# Nanobody variants against Clostridiaceae 50S ribosomal protein L7

The target is 50S ribosomal protein L7 from Clostridiaceae.

Target sequence: MSRFLSFLGITRKSGNAVLGYNKNEETLRTGRLHLLIVSKDAAQNTKEKFVKLAGEAGVPLIEDFTPYELGQALGMDEIAVVGIKDAKMAAKLLSIAGQGQENNK

Starting nanobody, numbered sequentially like the target: EVQLVESGGGVVQPGGSLRLSCAASGFTISDYAMYWYRQAAGIERELIATILRDGSKFYVDSVKGRFTISRDNSENTMYLQMNSLRAEDTGLYYCARVELGGIVKWYWGQGTLVTVSS

Predicted structure:
């Protein structure tokens, strides 16, 4: 399991993960999220909606992982949308993403 | 246009110190989480330090107590003070910014080389 997914599991255990489409849509409207993760294999209109909502809310969004990979990290079967409520944990996840996202320079 | 320019790298003996700078242009550095990474030859780039918008700082275990991240908002510049340098600290050091709002996009500098020769 990648370092990103391992730390994502810690966010769930600490109560700092918001799980699923509906809960994350609601939480974005209140401005209480610091990071969104949307599965790369989520339905196109789900991805488009959360990209728009995240942009409007000023929330960074990572589009990566399969629903299965996210589910396993969080102790669930499958999940397409995960939000992070804690700013420090969000910053940690973003820093790991810089290592493991294979972005070209 | 967003630009990040690292400087301050060089050759130093073990136990020595260096201060790296990351000059930012095209954005206000205090509006973003900012990062230092390093990359040794043949190894994947690794995170070493983070400074959040509120000034909170985080370090990986390998540099805690030896490295200090900071920023000077009037100069739009981030710094990495590196003390008690070791051979394993040798590598190319990058600063980075993450795009806020929507899909994450990483902005990297060119890197500055730090060589700790034993």
């Amino acid at each position: 399991m990648s370092r990103f997914l391992s730390f994502l599991g810690i966010t769930r255990k600490s109560g700092n993960a918001v799980l699923g489409y509906n809960k994350n849509e609601e939480t974005l409207r209140t401005g209480r999220l610091h990071l969104l993760i949307v599965s790369k294999d989520a339905a196109q209109n789900t991805k488009e909606k959360f990209v728009k909502l995240a942009g409007e809310a000023g929330v960074p969004l990572i589009e990566d992982f399969t629903p299965y990979e996210l589910g396993q990290a969080l102790g669930m079967d499958e999940i397409a949308v995960v939000g992070i409520k804690d700013a420090k944990m969000a910053a940690k996840l973003l820093s790991i993403a810089g290592q493991g996202q294979e972005n070209n320079k | 246009e967003v630009q990040l320019v690292e400087s301050g790298g060089g050759v130093v003996q073990p136990g020595g110190s260096l201060r790296l700078s990351c000059a930012a242009s095209g954005f206000t550095i205090s509006d973003y989480a900012m990062y230092w990474y390093r990359q040794a030859a043949g190894i994947e780039r690794e995170l070493i330090a983070t400074i959040l918008r509120d000034g909170s700082k985080f370090y990986v275990d390998s540099v805690k107590g030896r490295f200090t991240i900071s920023r000077d908002n009037s100069e739009n510049t981030m710094y990495l003070q590196m003390n008690s340098l070791r051979a394993e600290d040798t590598g190319l050091y990058y600063c980075a910014r993450v795009e806020l709002g929507g899909i994450v996009k990483w902005y990297w500098g060119q890197g500055t080389l730090v060589t700790v020769s034993s």

All structures and binding outcomes described here are in silico predictions, not measurements.

Trial 1. Ala33Met in CDR1 and Phe58Met in CDR2 together rank better than the starting design, which is the first reference. Ala33 has no stable contact with the target, whereas Met33 reaches Ala91 and Leu94 on a target helix. Position 58 lies against target Lys88 with either side chain. Elsewhere, binder Arg45 gains a hydrogen bond to the backbone of target Gln101, and binder Val104 loses contact with Leu94. The nonpolar packing of Met33 is a plausible source of the gain, but neither mutation is tested alone. Both are carried into the new reference.

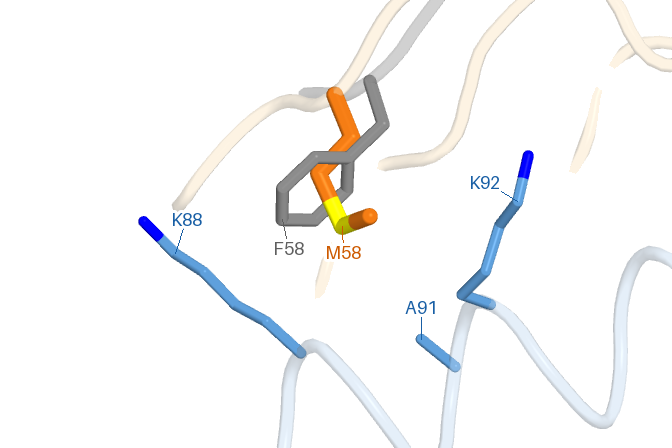
Phe58Met near target Lys88, Ala91 and Lys92, with the old side chain in gray, the new one in orange and target residues in blue. The close-ups each come from a single predicted structure, whose polar contacts are dashed; some don't hold up in repeat predictions, and the text doesn't count them.

Trial 2. Ile103Thr, in CDR3, reduces predicted binding. Isoleucine rests on Val51, a helical residue of the target, while threonine only grazes Val51 and the nearby target residues Leu61 and Glu63. A shorter, more polar side chain probably covers this hydrophobic spot less well. The reference keeps Ile103.

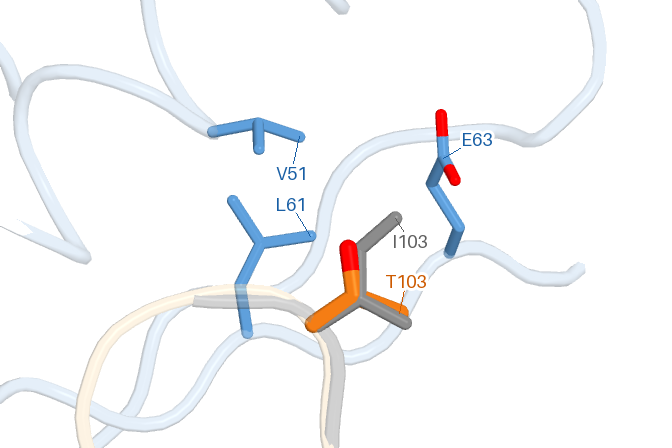
Ile103Thr with target Val51, Leu61 and Glu63.

Trial 3. Tyr35Phe, in CDR1, gives a far better predicted binder and becomes the reference. The ring stays against target Ser95, but removing the hydroxyl eliminates a hydrogen bond to the backbone of target Ala91. The bond from binder Arg45 to target Gln101 also disappears. These losses do not explain the gain. One possibility is that burying the hydroxyl against the helix costs more in lost hydration than its hydrogen bond repays.

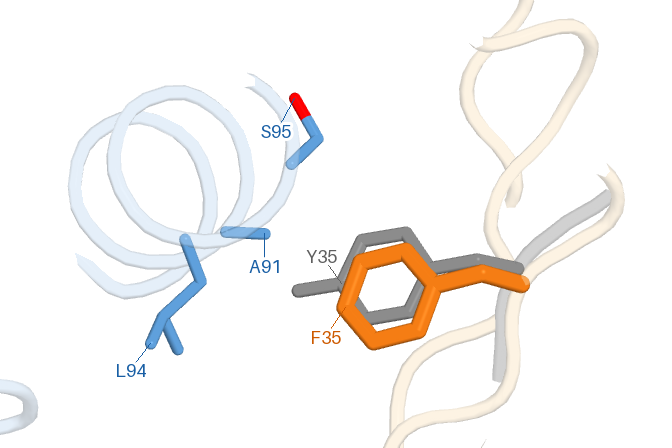
Tyr35Phe beside target Ala91, Leu94 and Ser95.

Trial 4. Met58Thr combined with Ile103Tyr ranks worse, and neither is retained. Thr58 loses the contact that methionine makes with target Lys88. Tyr103 still meets target Val51, extends onto Leu61 and Glu63, and forms a hydrogen bond with Glu63. The cost could come from the lost Lys88 contact, the bulkier residue at 103, or both.

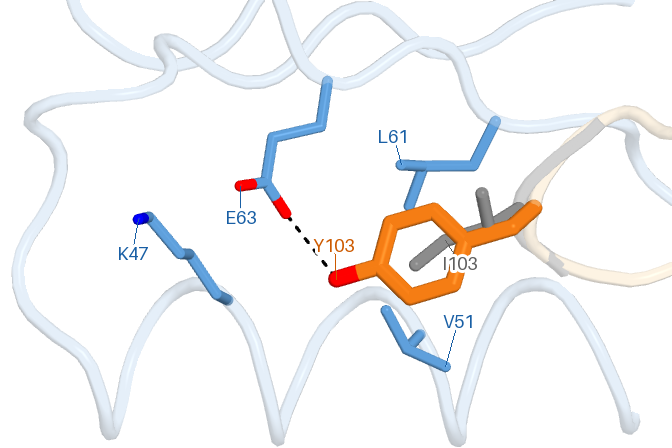
Ile103Tyr with target Lys47, Val51, Leu61 and Glu63.

Trial 5. Val98Lys, in CDR3, is predicted to destabilize the complex greatly. In the reference, Val98 sits against target Leu94. The variant cannot be placed reliably on the target, so its contacts are unknown, but a long, charged side chain is likely a poor match for this nonpolar site. Val98 stays.

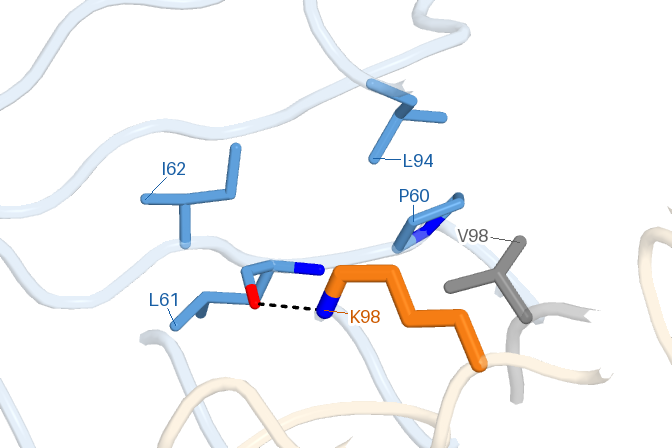
Val98Lys with target Pro60, Leu61, Ile62 and Leu94.

Trial 6. Trp106Val, also in CDR3, ranks far worse and is discarded. The tryptophan spans target Leu94, Gly98 and Gln101, where the helix gives way to a loop. Because glycine has no side chain, Gly98 offers a flat surface suited to a broad ring. Valine is presumably too small to cover it, although the variant yields no dependable binding geometry to confirm this.

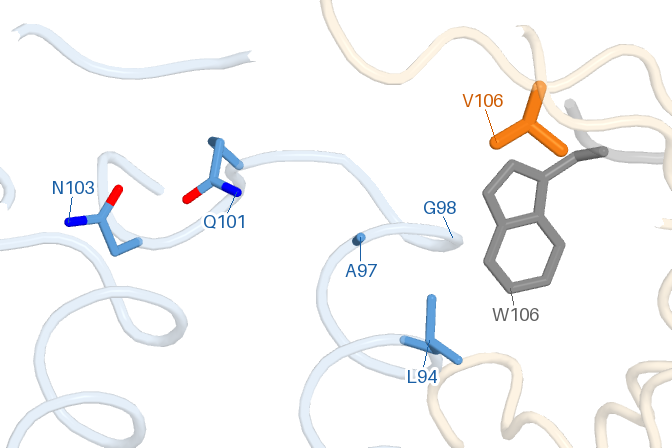
Trp106Val with target Leu94, Ala97, Gly98, Gln101 and Asn103.

Trial 7. Val98Phe is computed to be unfavorable, so the reference stands. Phenylalanine preserves the contact with target Leu94 and adds target Pro60. Binder Leu100 meanwhile loses its own contact with Pro60, and binder Trp108 picks up target Asn103. The penalty is milder than with lysine, suggesting that the site suits a nonpolar residue but has limited room.

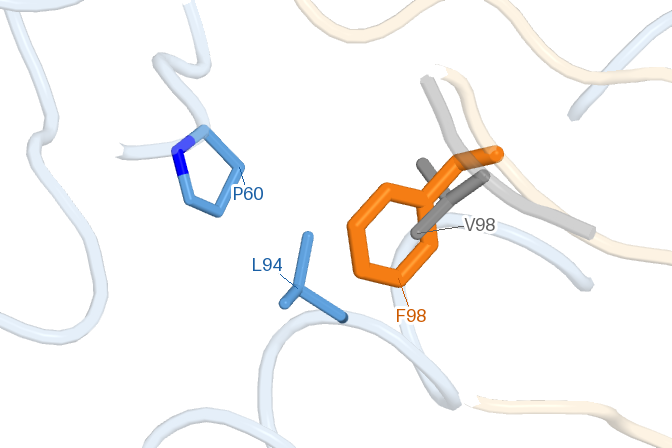
Val98Phe beside target Pro60 and Leu94.

Trial 8. Ile103Leu leaves predicted binding essentially unchanged. Leucine maintains the contact with target Val51 and also reaches Glu63. The backbone of binder Leu47 gains a hydrogen bond to target Gln99, while binder Leu52 and Val98 lose contact with target Lys88 and Leu94, respectively. An aliphatic residue of the same size appears to serve about equally well, and the reference retains isoleucine.

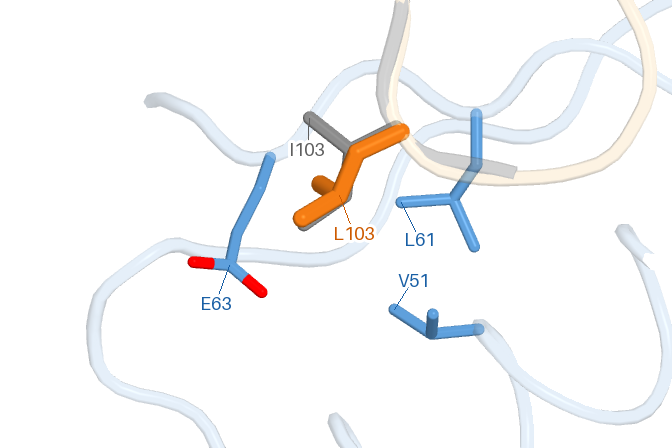
Ile103Leu with target Val51, Leu61 and Glu63.

Trial 9. Trp106Asn produces a far poorer predicted binder and is not adopted. It removes the ring that covers target Leu94, Gly98 and Gln101, and the modelled complex is too uncertain to assign new contacts. Since polar asparagine and nonpolar valine both fare so poorly, loss of the large aromatic surface is the likely common cause.

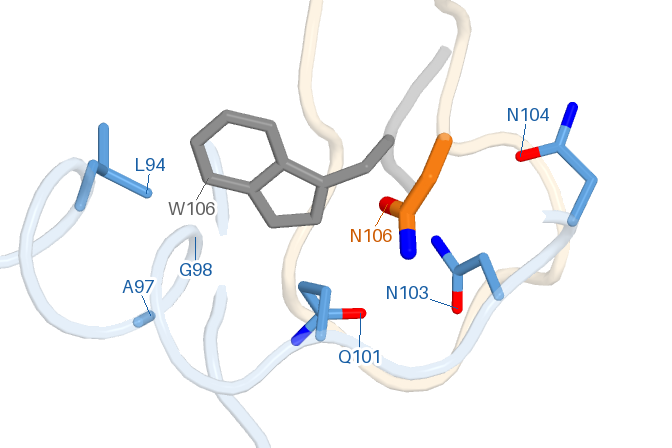
Trp106Asn laid onto the reference pose, near target residues including Leu94, Ala97, Gly98 and Gln101.

Trial 10. Ile103Phe ranks worse, and Ile103 again remains. The ring touches target Leu61 and Glu63 as well as the original partner, Val51, so wider contact does not in itself improve the ranking. Taken with the other substitutions here, this points to a preference for a medium-sized aliphatic side chain over a small polar or an aromatic one.

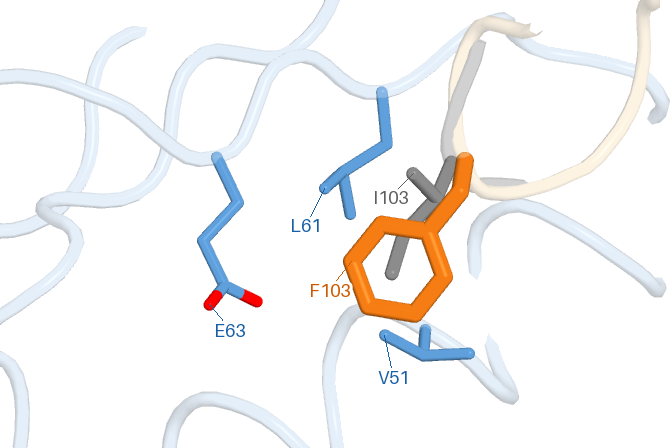
Ile103Phe with target Val51, Leu61 and Glu63.

Trial 11. With Gly101Arg, in CDR3, predicted binding is reduced. Gly101 makes a backbone-to-backbone hydrogen bond with target Val59. Arginine instead bonds to the backbone of target Gly55 and Glu56 and lies along Gly55 and Gly58. Binder Leu100 now pairs with Val59, and the Leu47 backbone bonds to target Gln99. The change of partner for Val59 suggests that a side chain at 101 shifts the binder loop into a less favorable arrangement. Glycine is kept.

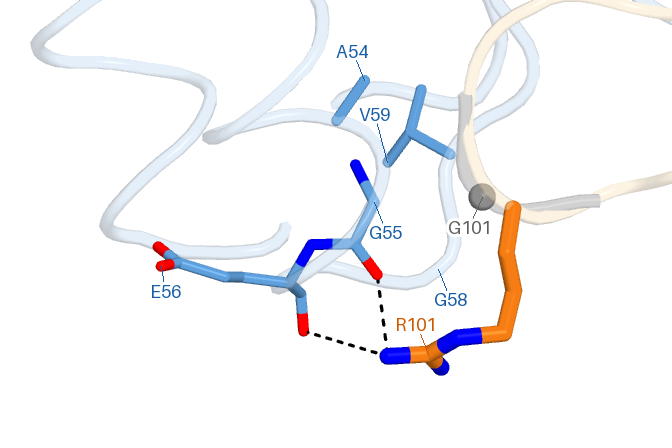
Gly101Arg with target Ala54, Gly55, Glu56, Gly58 and Val59.

Trial 12. Leu52Arg in CDR2, paired with Leu100Val in CDR3, is computed to be highly unfavorable. Position 52 exchanges its packing against target Ala87 and Lys88 for a hydrogen bond to target His34. The shorter Val100 no longer holds contact with target Pro60, and binder Val98 separates from target Leu94. Lost packing in both loops probably accounts for the drop, though the share of each mutation is unknown. Neither is carried forward.

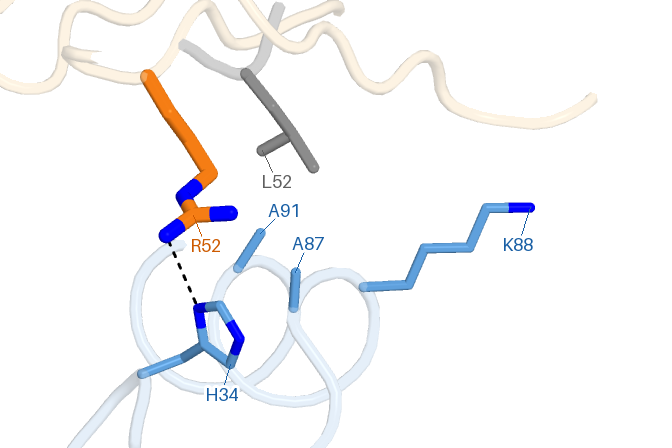
Leu52Arg with target His34, Ala87, Lys88 and Ala91.

Trial 13. Gly101Gln is predicted to destabilize the complex and is set aside. The glutamine leans on target Gly58 but lacks glycine's backbone bond to Val59. Along the target helix, binder Phe35 gains contact with Leu94, and binder Leu47 and Thr50 gain hydrogen bonds to Gln99 and Ser95, respectively, while binder Tyr37 loses its packing against Ser95. A neutral side chain thus carries a penalty as arginine does, consistent with the loop needing the small size or flexibility of glycine.

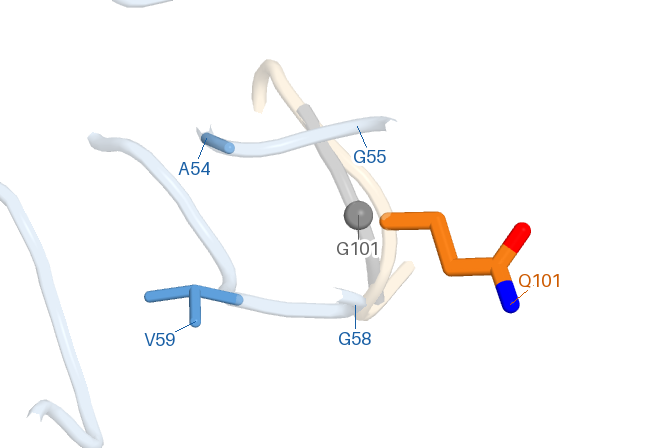
Gly101Gln with target Ala54, Gly55, Gly58 and Val59.

Trial 14. Glu99Asn, in CDR3, improves predicted binding and enters the reference. Both side chains only skim target Pro60, and binder Val98 and Leu100 lose their contacts with target Leu94 and Pro60, respectively. The contacts therefore offer no explanation. Removal of a negative charge or an altered loop conformation may contribute, but both are conjecture.

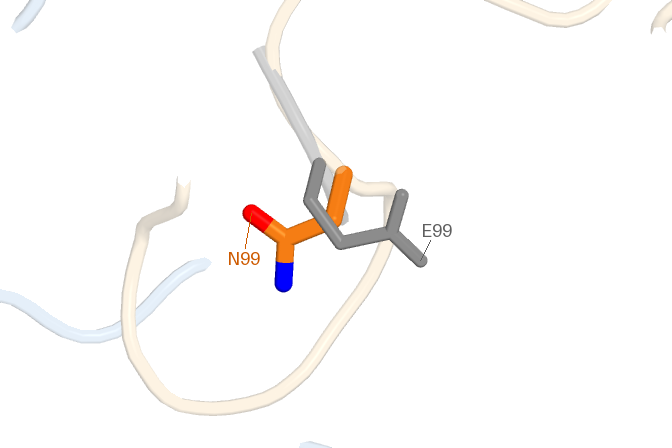
Glu99Asn, with no target residue close enough to be drawn.

Trial 15. Gly101Tyr together with Trp106Thr ranks far worse, leaving the reference in place. In that reference, Gly101 lies only loosely against target Ala54, Gly55 and Gly58 through Pro60, while Trp106 still covers target Leu94, Gly98 and Gln101. No trustworthy arrangement of the variant complex emerges. The result agrees with the earlier single mutations at both positions, but it cannot be assigned to either one.

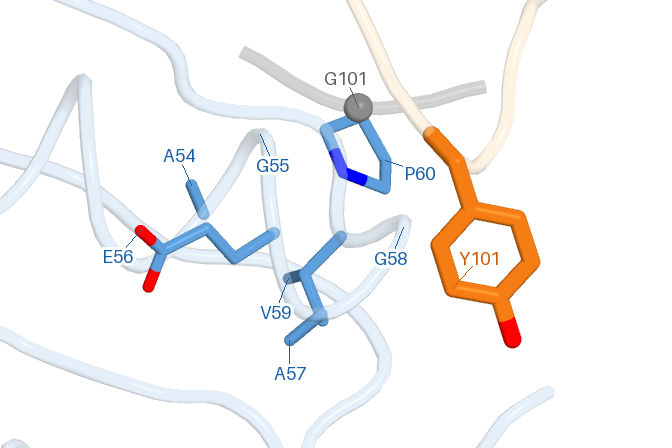
Gly101Tyr laid onto the reference pose, with target residues Ala54 through Pro60.

Trial 16. Ser56Gly and Met58Ile, both in CDR2, make a poorer predicted binder and are not kept. Gly56 gives up the marginal contact of serine with target Lys88, while Ile58 meets Lys88 as methionine does. This small difference in contacts explains little. Glycine may loosen the loop, or a beta-branched residue may fit poorly at 58, as is also possible for threonine in trial 4.

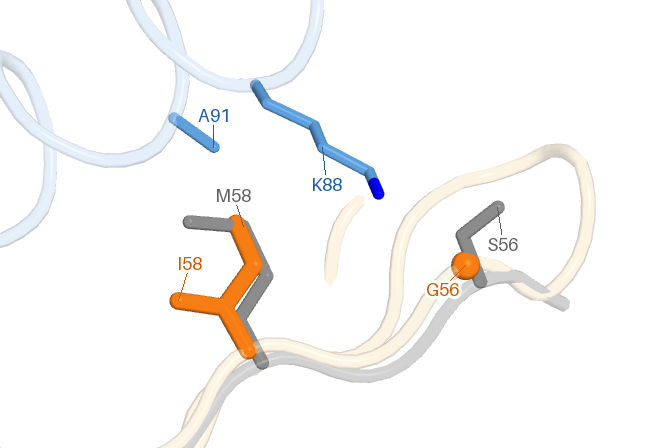
Met58Ile and Ser56Gly with target Lys88 and Ala91.

The best design overall is the reference established in trial 14, which carries Ala33Met, Tyr35Phe, Phe58Met and Glu99Asn. It ranks far better than the starting design, and its interface is predicted with confidence.

Final sequence: EVQLVESGGGVVQPGGSLRLSCAASGFTISDYMMFWYRQAAGIERELIATILRDGSKMYVDSVKGRFTISRDNSENTMYLQMNSLRAEDTGLYYCARVNLGGIVKWYWGQGTLVTVSS

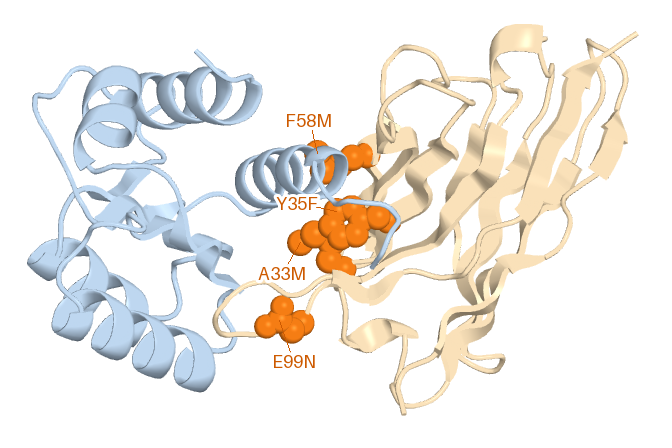
The final complex, with the target in pale blue, the binder in pale orange and side chains that differ from the start as orange spheres.

The predictions favor a binder that lays largely nonpolar side chains along the target helix from Ala87 to Gln99. Binder Leu52 and Met58 cover the end around target Lys88, Met33 meets Ala91 and Leu94, Phe35 and Leu47 rest on Ser95, and Tyr37, Trp106 and Trp108 gather around Gly98. Single mutations most clearly support phenylalanine over tyrosine at 35, tryptophan at 106 and a compact nonpolar residue such as valine at 98. Support for methionine at 33 and 58 and leucine at 52 and 100 comes only from paired mutations. The framework adds polar contacts that no trial tests directly: binder Glu44 forms a salt bridge with target Arg3, and binder Tyr37 and Arg45 form hydrogen bonds with the target's Ser95 backbone and Asn103, respectively.

Along target Val59 to Leu61, the favored binder pairs backbone to backbone through CDR3 Gly102 and Val104. This loop ranks best with glycine at 101, isoleucine or leucine at 103 against target Val51, and asparagine rather than glutamate at 99. The predictions argue against shrinking Trp106, placing lysine or an aromatic ring at 98, adding a long side chain at 101, or making 103 aromatic or small and polar. Extra hydrogen bonds and wider contact are not, on their own, a reliable guide to better predicted binding on this surface.